# Nanobody design against a HicB-like antitoxin

The target is a HicB-like antitoxin domain-containing protein from Gammaproteobacteria.

Target sequence: MRYPVALHTDDGKSFGVTVPDIPGCFSAGESEDEALDNAREAILGHLELLAEAGEEIPSALPISDHRHNPDLEGAIWGFVEVDVAPFLGKAEKINITVPSLVLRRIDRYVQSHPEEARSRSAFLTEAALERMHKSHPGDLGL

Starting nanobody, numbered sequentially along the chain: QVQLVESGGGLVQVGGSLRLSCVVSGSKFSLALVGWYRQAPGKRREMVADIYSLGYTKYAGSVKGRFTISRDNAKKTSYLQMNNVKPEDTGVYYCRLVYPFIYWGQGTQVTVSS

The two are predicted to dock like this:
């Protein structure tokens, strides 16, 4: 999942980082790269705590959804990508029906793109999360 | 106006204990990242401990198991409990807050004597 992050600096050297989709998730660094690396660690730590509490993983909203937040005024925007699969709960084995030609295409894709998806199950999980985010970003709060 | 005021520094014997306090004003303390940093003479400022709003904590390897960071959101205060102190713990201890900018306190001196 790719979380937008807001960087703030007073001196162009040290950066505070806010993860607006994860309340209370901040980090900092003495460069953009360090601040973003620390933000990744902070995100993973927060997601672990939320998962242990049985809480849902926050959806990543577009930067445009955060643009009106006065607390984020003057931000330099970036992204931090994290693998959220470990925080979605225990894996469950299920039986599903998939058209055989589609399944072959999935398996071929996974075999040729191991850096994007390690397995058929990982591919389907990531695709489902992406589809739900794209269709209804942050809608679960209604 | 965000302000950070450290207190509780001073002289402590090797193996002793000391508790530092950082009182924060002018921010939403309960959401902020709060940390303690230290600087020995001639050295760079280094992280000692961080505490996140959800209670996630990080420690420098050199203080893990000896120091404990905590926060009291009602008092807008962070604490650093320093136990079993060593000579290398000597330095100026700074409170740091992130929300969304980085803010520093003025520091409090800790001196560990044998």
């Amino acid at each position: 999942m790719r979380y937008p992050v807001a960087l703030h600096t007073d001196d162009g050297k040290s950066f505070g980082v806010t993860v607006p989709d994860i309340p209370g998730c901040f980090s900092a660094g003495e460069s953009e790269d360090e601040a973003l690396d620390n933000a990744r660690e902070a995100i993973l730590g927060h997601l672990e705590l939320l998962a242990e509490a049985g809480e849902e993983i926050p959806s990543a909203l577009p930067i445009s959804d955060h643009r009106h937040n006065p607390d984020l005024e003057g931000a330099i925007w970036g992204f931090v990508e994290v693998d959220v699969a470990p925080f979605l709960g225990k894996a469950e084995k299920i039986n599903i029906t998939v058209p055989s030609l589609v399944l072959r295409r999935i398996d071929r894709y996974v075999q040729s793109h191991p850096e994007e998806a390690r397995s058929r199950s990982a591919f389907l999980t990531e695709a489902a999360l992406e589809r739900m985010h794209k269709s209804h970003p942050g809608d679960l709060g209604l | 106006q965000v302000q950070l005021v450290e207190s509780g520094g001073g002289l402590v014997q090797v193996g002793g204990s000391l508790r530092l306090s950082c009182v924060v004003s002018g921010s939403k303390f309960s959401l902020a990242l709060v940390g303690w940093y230290r600087q020995a003479p001639g050295k760079r400022r280094e992280m000692v401990a961080d505490i996140y709003s959800l209670g996630y904590t990080k420690y420098a390897g050199s203080v893990k198991g000896r120091f404990t960071i905590s926060r009291d959101n009602a008092k807008k205060t962070s604490y650093l409990q320093m136990n079993n102190v060593k000579p290398e713990d000597t330095g100026v201890y700074y409170c740091r807050l992130v929300y969304p900018f980085i803010y520093w306190g003025q520091g409090t001196q800790v001196t560990v004597s044998s």

All structures and binding effects here are computed rather than measured, and may be mistaken.

## Contacts around Glu41 and Phe26 of the target

Trial 1 makes two changes to the starting nanobody, K28Y and K58R. Lys28 in CDR1 only grazes target Asp71, while Lys58 in CDR2 forms a salt bridge with target Glu41. Predicted affinity is lower, and both changes are dropped. Arg58 keeps the bridge and adds a hydrogen bond to target Asn38, but Tyr28 finds no steady partner and binder Phe101 loses target Thr9. The extra bond does not ensure a better design.

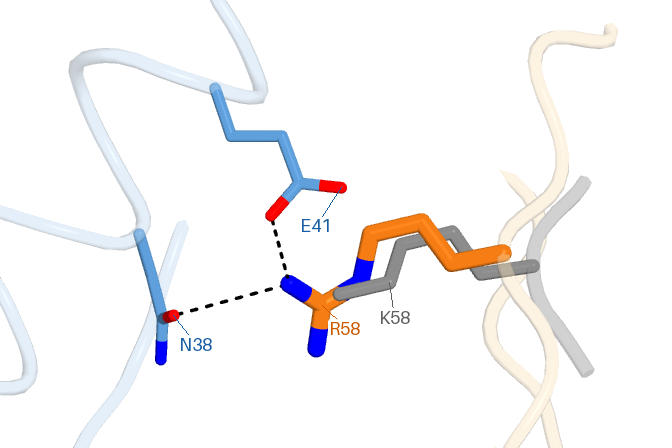
K58R beside target Asn38 and Glu41, with the old side chain gray, the new one orange and target residues blue. The close-ups each come from a single predicted structure, whose polar contacts are dashed; the description keeps to bonds found in a majority of the models.

Trial 2 combines R96I and Y99V in CDR3. Arg96 hardly reaches target Ala28, whereas Tyr99 rests on target Phe26. The pair is expected to hurt, so the starting sequence remains the working design. Ile96 is just as marginal, and Val99 only brushes Phe26. Losing the aromatic packing may outweigh gains elsewhere, including a salt bridge from binder Arg45 to target Glu30.

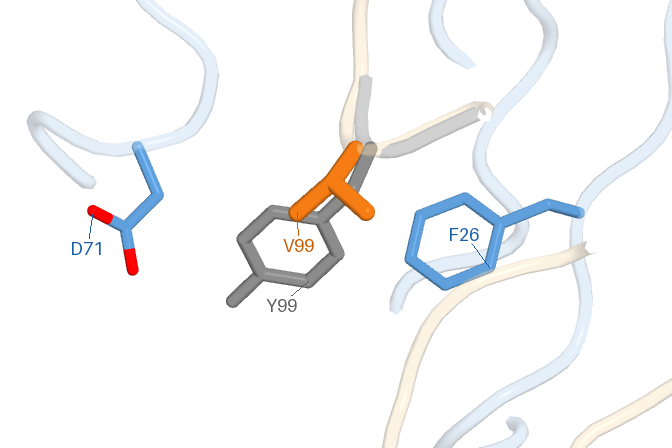
Y99V with target Phe26 and Asp71.

Trial 3 introduces L31E and Y56W. Leu31 in CDR1 skims target Gly24 and Phe26, and Tyr56 in CDR2 lies on Gly45 and Leu49 of the target helix. Predicted affinity is higher, and both changes enter the working design. Trp56 covers target Glu41, Ala42 and Gly45, while Glu31 stays peripheral. Broader helix coverage could help, as could a polar residue at a lightly engaged position, but the two effects cannot be separated.

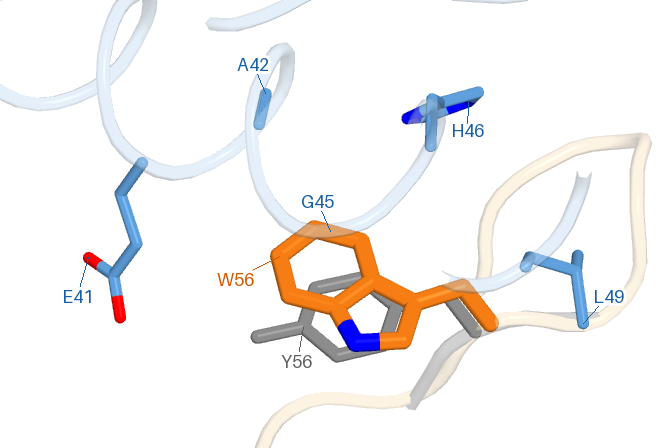
Y56W with target Glu41, Ala42, Gly45, His46 and Leu49.

## CDR3 against the target strands

Trial 4 tests P100G alone, replacing a CDR3 proline that sits against target His8. The change is predicted to be beneficial and is kept. Gly100 makes only light contact with target His8, Gly16, Val17, Thr18 and Phe26, but binder Val98 now packs against target Ala28. Removing the rigid ring probably lets the loop settle onto the strands.

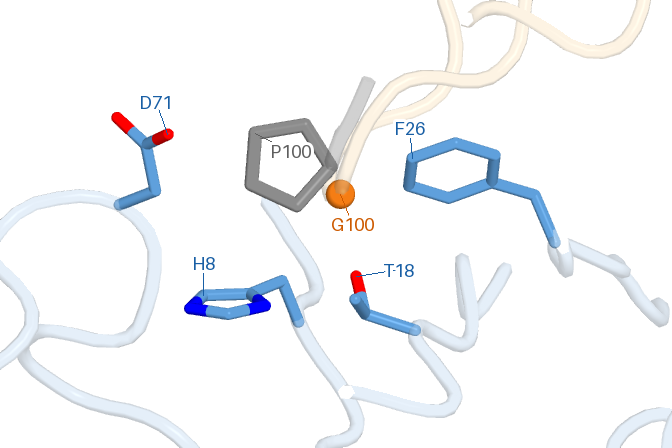
P100G with target His8, Thr18, Phe26 and Asp71.

Trial 5 pairs Y52F with V98L. Tyr52 in CDR2 touches target Ala42 and His46, and Val98 touches target Phe26 and Ala28. Together they are predicted to be deleterious, and neither is retained. Phe52 preserves its contacts and Leu98 adds target Ser27, but binder Leu33 loses Ser27 and Lys58 stops packing on target Glu41. The longer leucine may displace a neighbor, though the missing tyrosine hydroxyl could also matter.

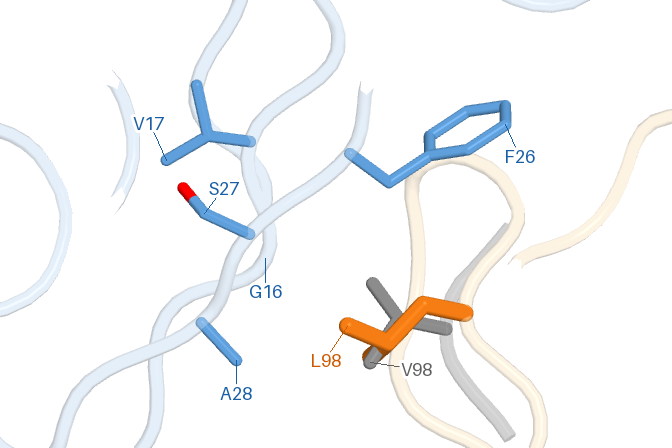
V98L with target Gly16, Val17, Phe26, Ser27 and Ala28.

## CDR2 and the target helix

Trial 6 makes the single change S53T, at a serine that lies against target Gly24. It is expected to hurt, so serine stays. Thr53 keeps that contact and hydrogen-bonds to both the Gly24 backbone and target His46. These contacts do not explain the result.

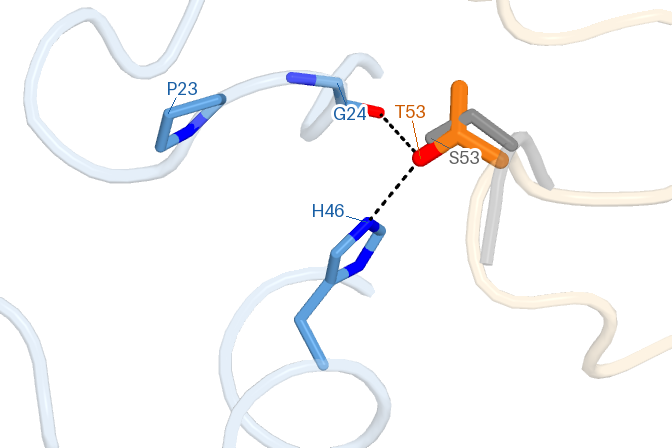
S53T with target Pro23, Gly24 and His46.

Trial 7 brings together W56N and F101R. In the working design, Trp56 spans target Ala42, Gly45 and Leu49, and Phe101 in CDR3 touches target His8, Thr9 and Asp10. Predicted affinity is higher, and both changes carry forward. Asn56 touches only Leu49, while Arg101 keeps His8 and forms a salt bridge with Asp10. Charge pairing at this acidic loop is a plausible source of the gain, although neither change is tested alone. A large ring at binder position 56 appears dispensable.

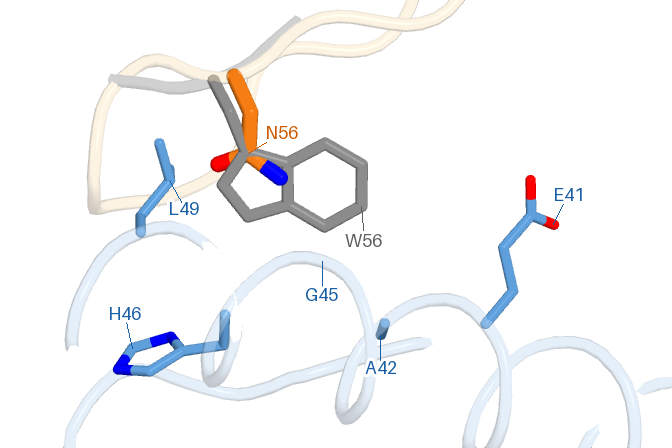
W56N with target Glu41, Ala42, Gly45, His46 and Leu49.

Trial 8 replaces two leucines through L33M and L54F. Leu33 in CDR1 packs against target Phe26 and Ser27, and Leu54 against target His46, Leu49 and Leu50. Predicted affinity is much lower, and both leucines remain. Met33 holds the same partners, but Phe54 retains only His46. A flat ring may fit the two target leucines poorly, though the methionine could share the cost.

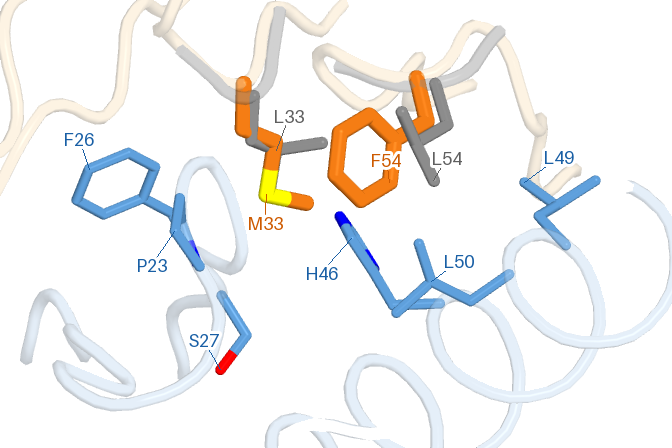
L54F and L33M with target Pro23, Phe26, Ser27, His46, Leu49 and Leu50.

Trial 9 tries L54H by itself, again replacing the leucine that meets target His46, Leu49 and Leu50. This is predicted to be strongly deleterious and is discarded. His54 reaches target Gly45, His46 and Leu49 but misses Leu50, and binder Asn56, Lys58 and Val98 each lose a packing contact. This nonpolar patch seems to suit a branched aliphatic side chain far better than a polar ring.

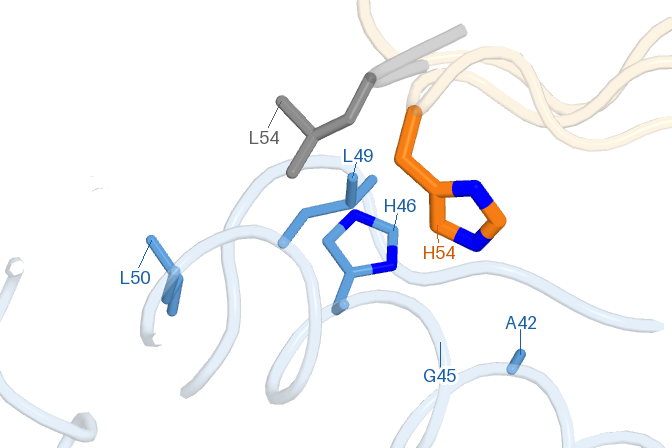
L54H with target Ala42, Gly45, His46, Leu49 and Leu50.

## The strand face and its borders

Trial 10 combines E31P and V98W. Glu31 lightly touches target Gly24 and Phe26, while Val98 sits on target Phe26 and Ala28. The pair is expected to hurt badly, and the working design stands. The model cannot place this nanobody reliably, so its contacts are unknown. Tryptophan could crowd the strands, or proline could distort CDR1.

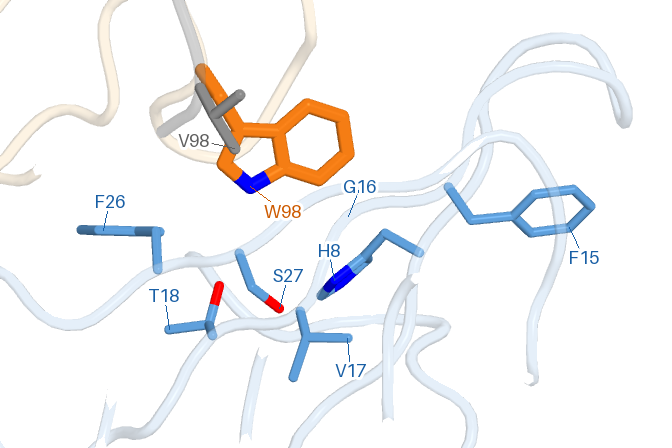
V98W with target His8, Phe15, Gly16, Val17, Thr18, Phe26 and Ser27.

Trial 11 makes the adjacent changes V98P and Y99W. Both original residues contact target Phe26, and Val98 also contacts target Ala28. Predicted affinity is far lower, so neither change survives. Trp99 keeps Phe26, but Pro98 holds only Ala28. Binder Arg101 and Ile102 lose their packing on target His8 and Ala28, respectively, and Lys58 loses its packing on target Glu41. The spread of losses suggests that CDR3 no longer seats properly.

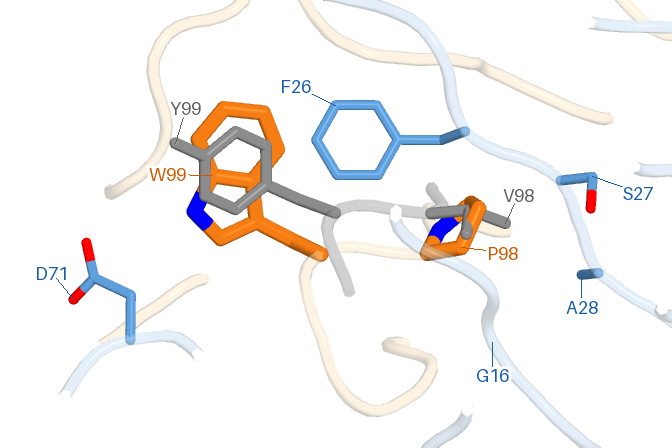
V98P and Y99W with target Gly16, Phe26, Ser27, Ala28 and Asp71.

Trial 12 applies E31L and Y52S. Glu31 sits at the fringe of target Gly24 and Phe26, and Tyr52 now rests on target Ala42. The combination is predicted to be deleterious and is set aside. The restored Leu31 packs against Gly24, but Ser52 loses Ala42 and scarcely reaches target His46. Serine probably leaves a gap beside the helix, though undoing the earlier L31E may contribute.

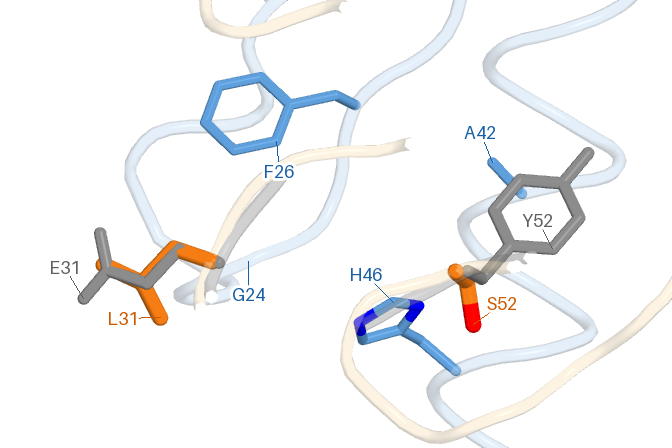
E31L and Y52S with target Gly24, Phe26, Ala42 and His46.

Trial 13 tests V98Y with I102H. Val98 covers target Phe26 and Ala28, and Ile102 in CDR3 covers target Ser14, Phe15, Gly16 and Ala28. Predicted affinity is lower, leaving the working design unchanged. Tyr98 gains hydrogen bonds to target Thr18 and the Gly16 backbone, but His102 keeps only Phe15. The nanobody shifts, pulling binder Leu54 off target Leu49 and Leu50 and bringing binder Arg44 near the like-charged target Lys13. The local gains seem to come at the expense of the overall fit.

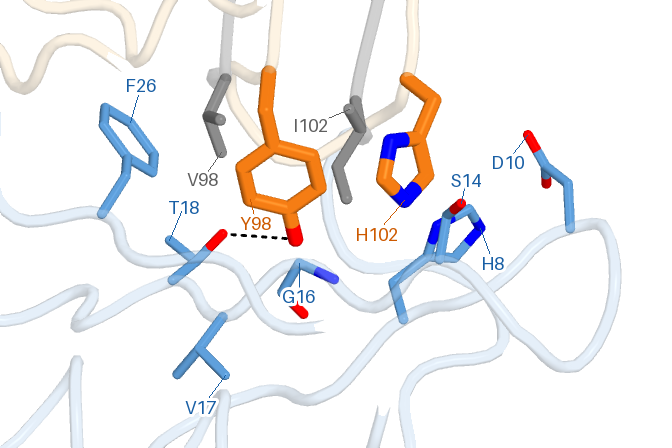
V98Y and I102H with target His8, Asp10, Ser14, Gly16, Val17, Thr18 and Phe26.

Trial 14 joins L54W and G100T. Leu54 lies on target His46, Leu49 and Leu50, while Gly100 skims the target strands. These changes are expected to hurt and are not adopted. Trp54 spreads over target Ala42, Gly45, His46 and Leu49, and Thr100 gains a backbone hydrogen bond to target His8 and contacts with target Asp71 and Leu72. Like the other rings at position 54, however, tryptophan misses Leu50. That loss, along with reduced packing by binder Ser53, Asn56 and Lys58, may outweigh the additions.

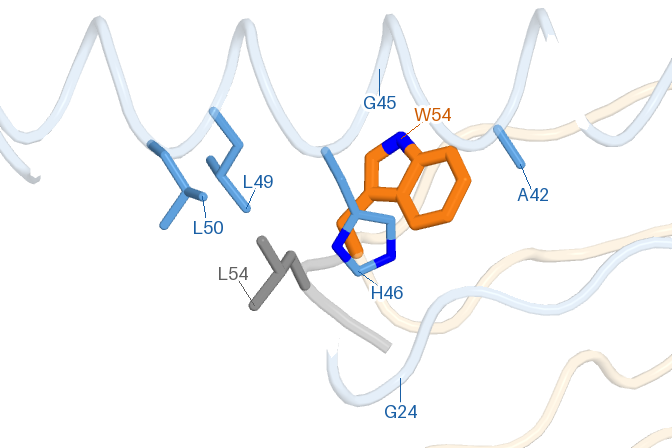
L54W with target Gly24, Ala42, Gly45, His46, Leu49 and Leu50.

Trial 15 makes V98I and R101S. Val98 contacts target Phe26 and Ala28, and Arg101 touches target His8 while pairing with Asp10. Predicted affinity is lower, and both changes are dropped. Ser101 has no lasting target contact, and Ile98 takes target Ser27 from binder Leu33, as Leu98 did. The lost salt bridge is a likely cost, with crowding at position 98 possibly adding to it.

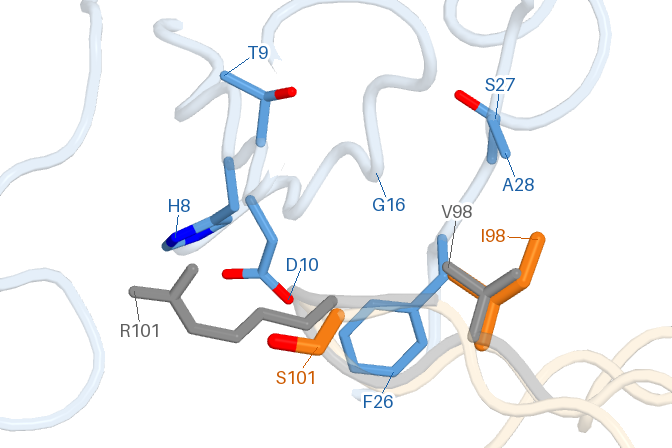
V98I and R101S with target His8, Thr9, Asp10, Gly16, Phe26, Ser27 and Ala28.

## What the target favors

The best design is the one from trial 7, which differs from the start by L31E, Y56N, P100G and F101R. Its predicted affinity is much higher than the starting nanobody's, and its interface is modelled with confidence.

Final sequence: QVQLVESGGGLVQVGGSLRLSCVVSGSKFSEALVGWYRQAPGKRREMVADIYSLGNTKYAGSVKGRFTISRDNAKKTSYLQMNNVKPEDTGVYYCRLVYGRIYWGQGTQVTVSS

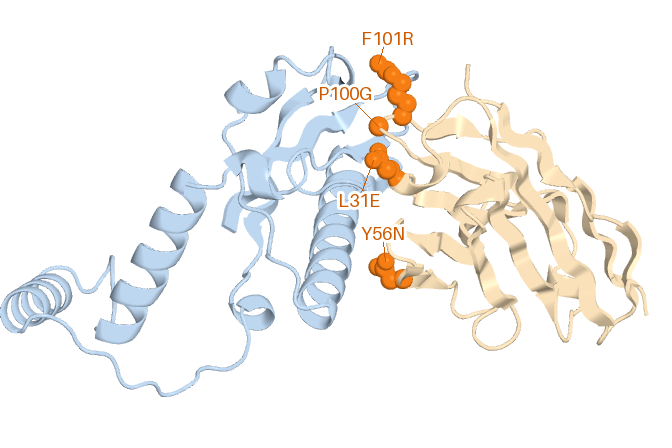
The final complex, with the target pale blue, the binder pale orange and side chains that differ from the start as orange spheres.

On the target helix, the predictions favor binder Leu54 against His46, Leu49 and Leu50, supported by Tyr52 on Ala42. Binder position 56 can be small and polar, and serine is preferred to threonine at position 53, beside target Gly24.

On the strands, they favor compact hydrophobic residues and one aromatic ring: binder Leu33, Val98 and Tyr99 gather around target Phe26, while Ile102 covers target Ser14 to Gly16 and Ala28. Glycine is preferred at binder position 100, probably for its flexibility and small size. Two positive binder residues complete the interface, Lys58 facing target Glu41 and Arg101 facing target Asp10.

The predictions argue against rings at binder position 54, proline at 100, and trimming Tyr52, Tyr99 or Arg101. Every replacement of binder Val98 also fares worse, though each comes with a second change. Extra hydrogen bonds or wider local contact are poor guides here, especially when they disturb packing elsewhere.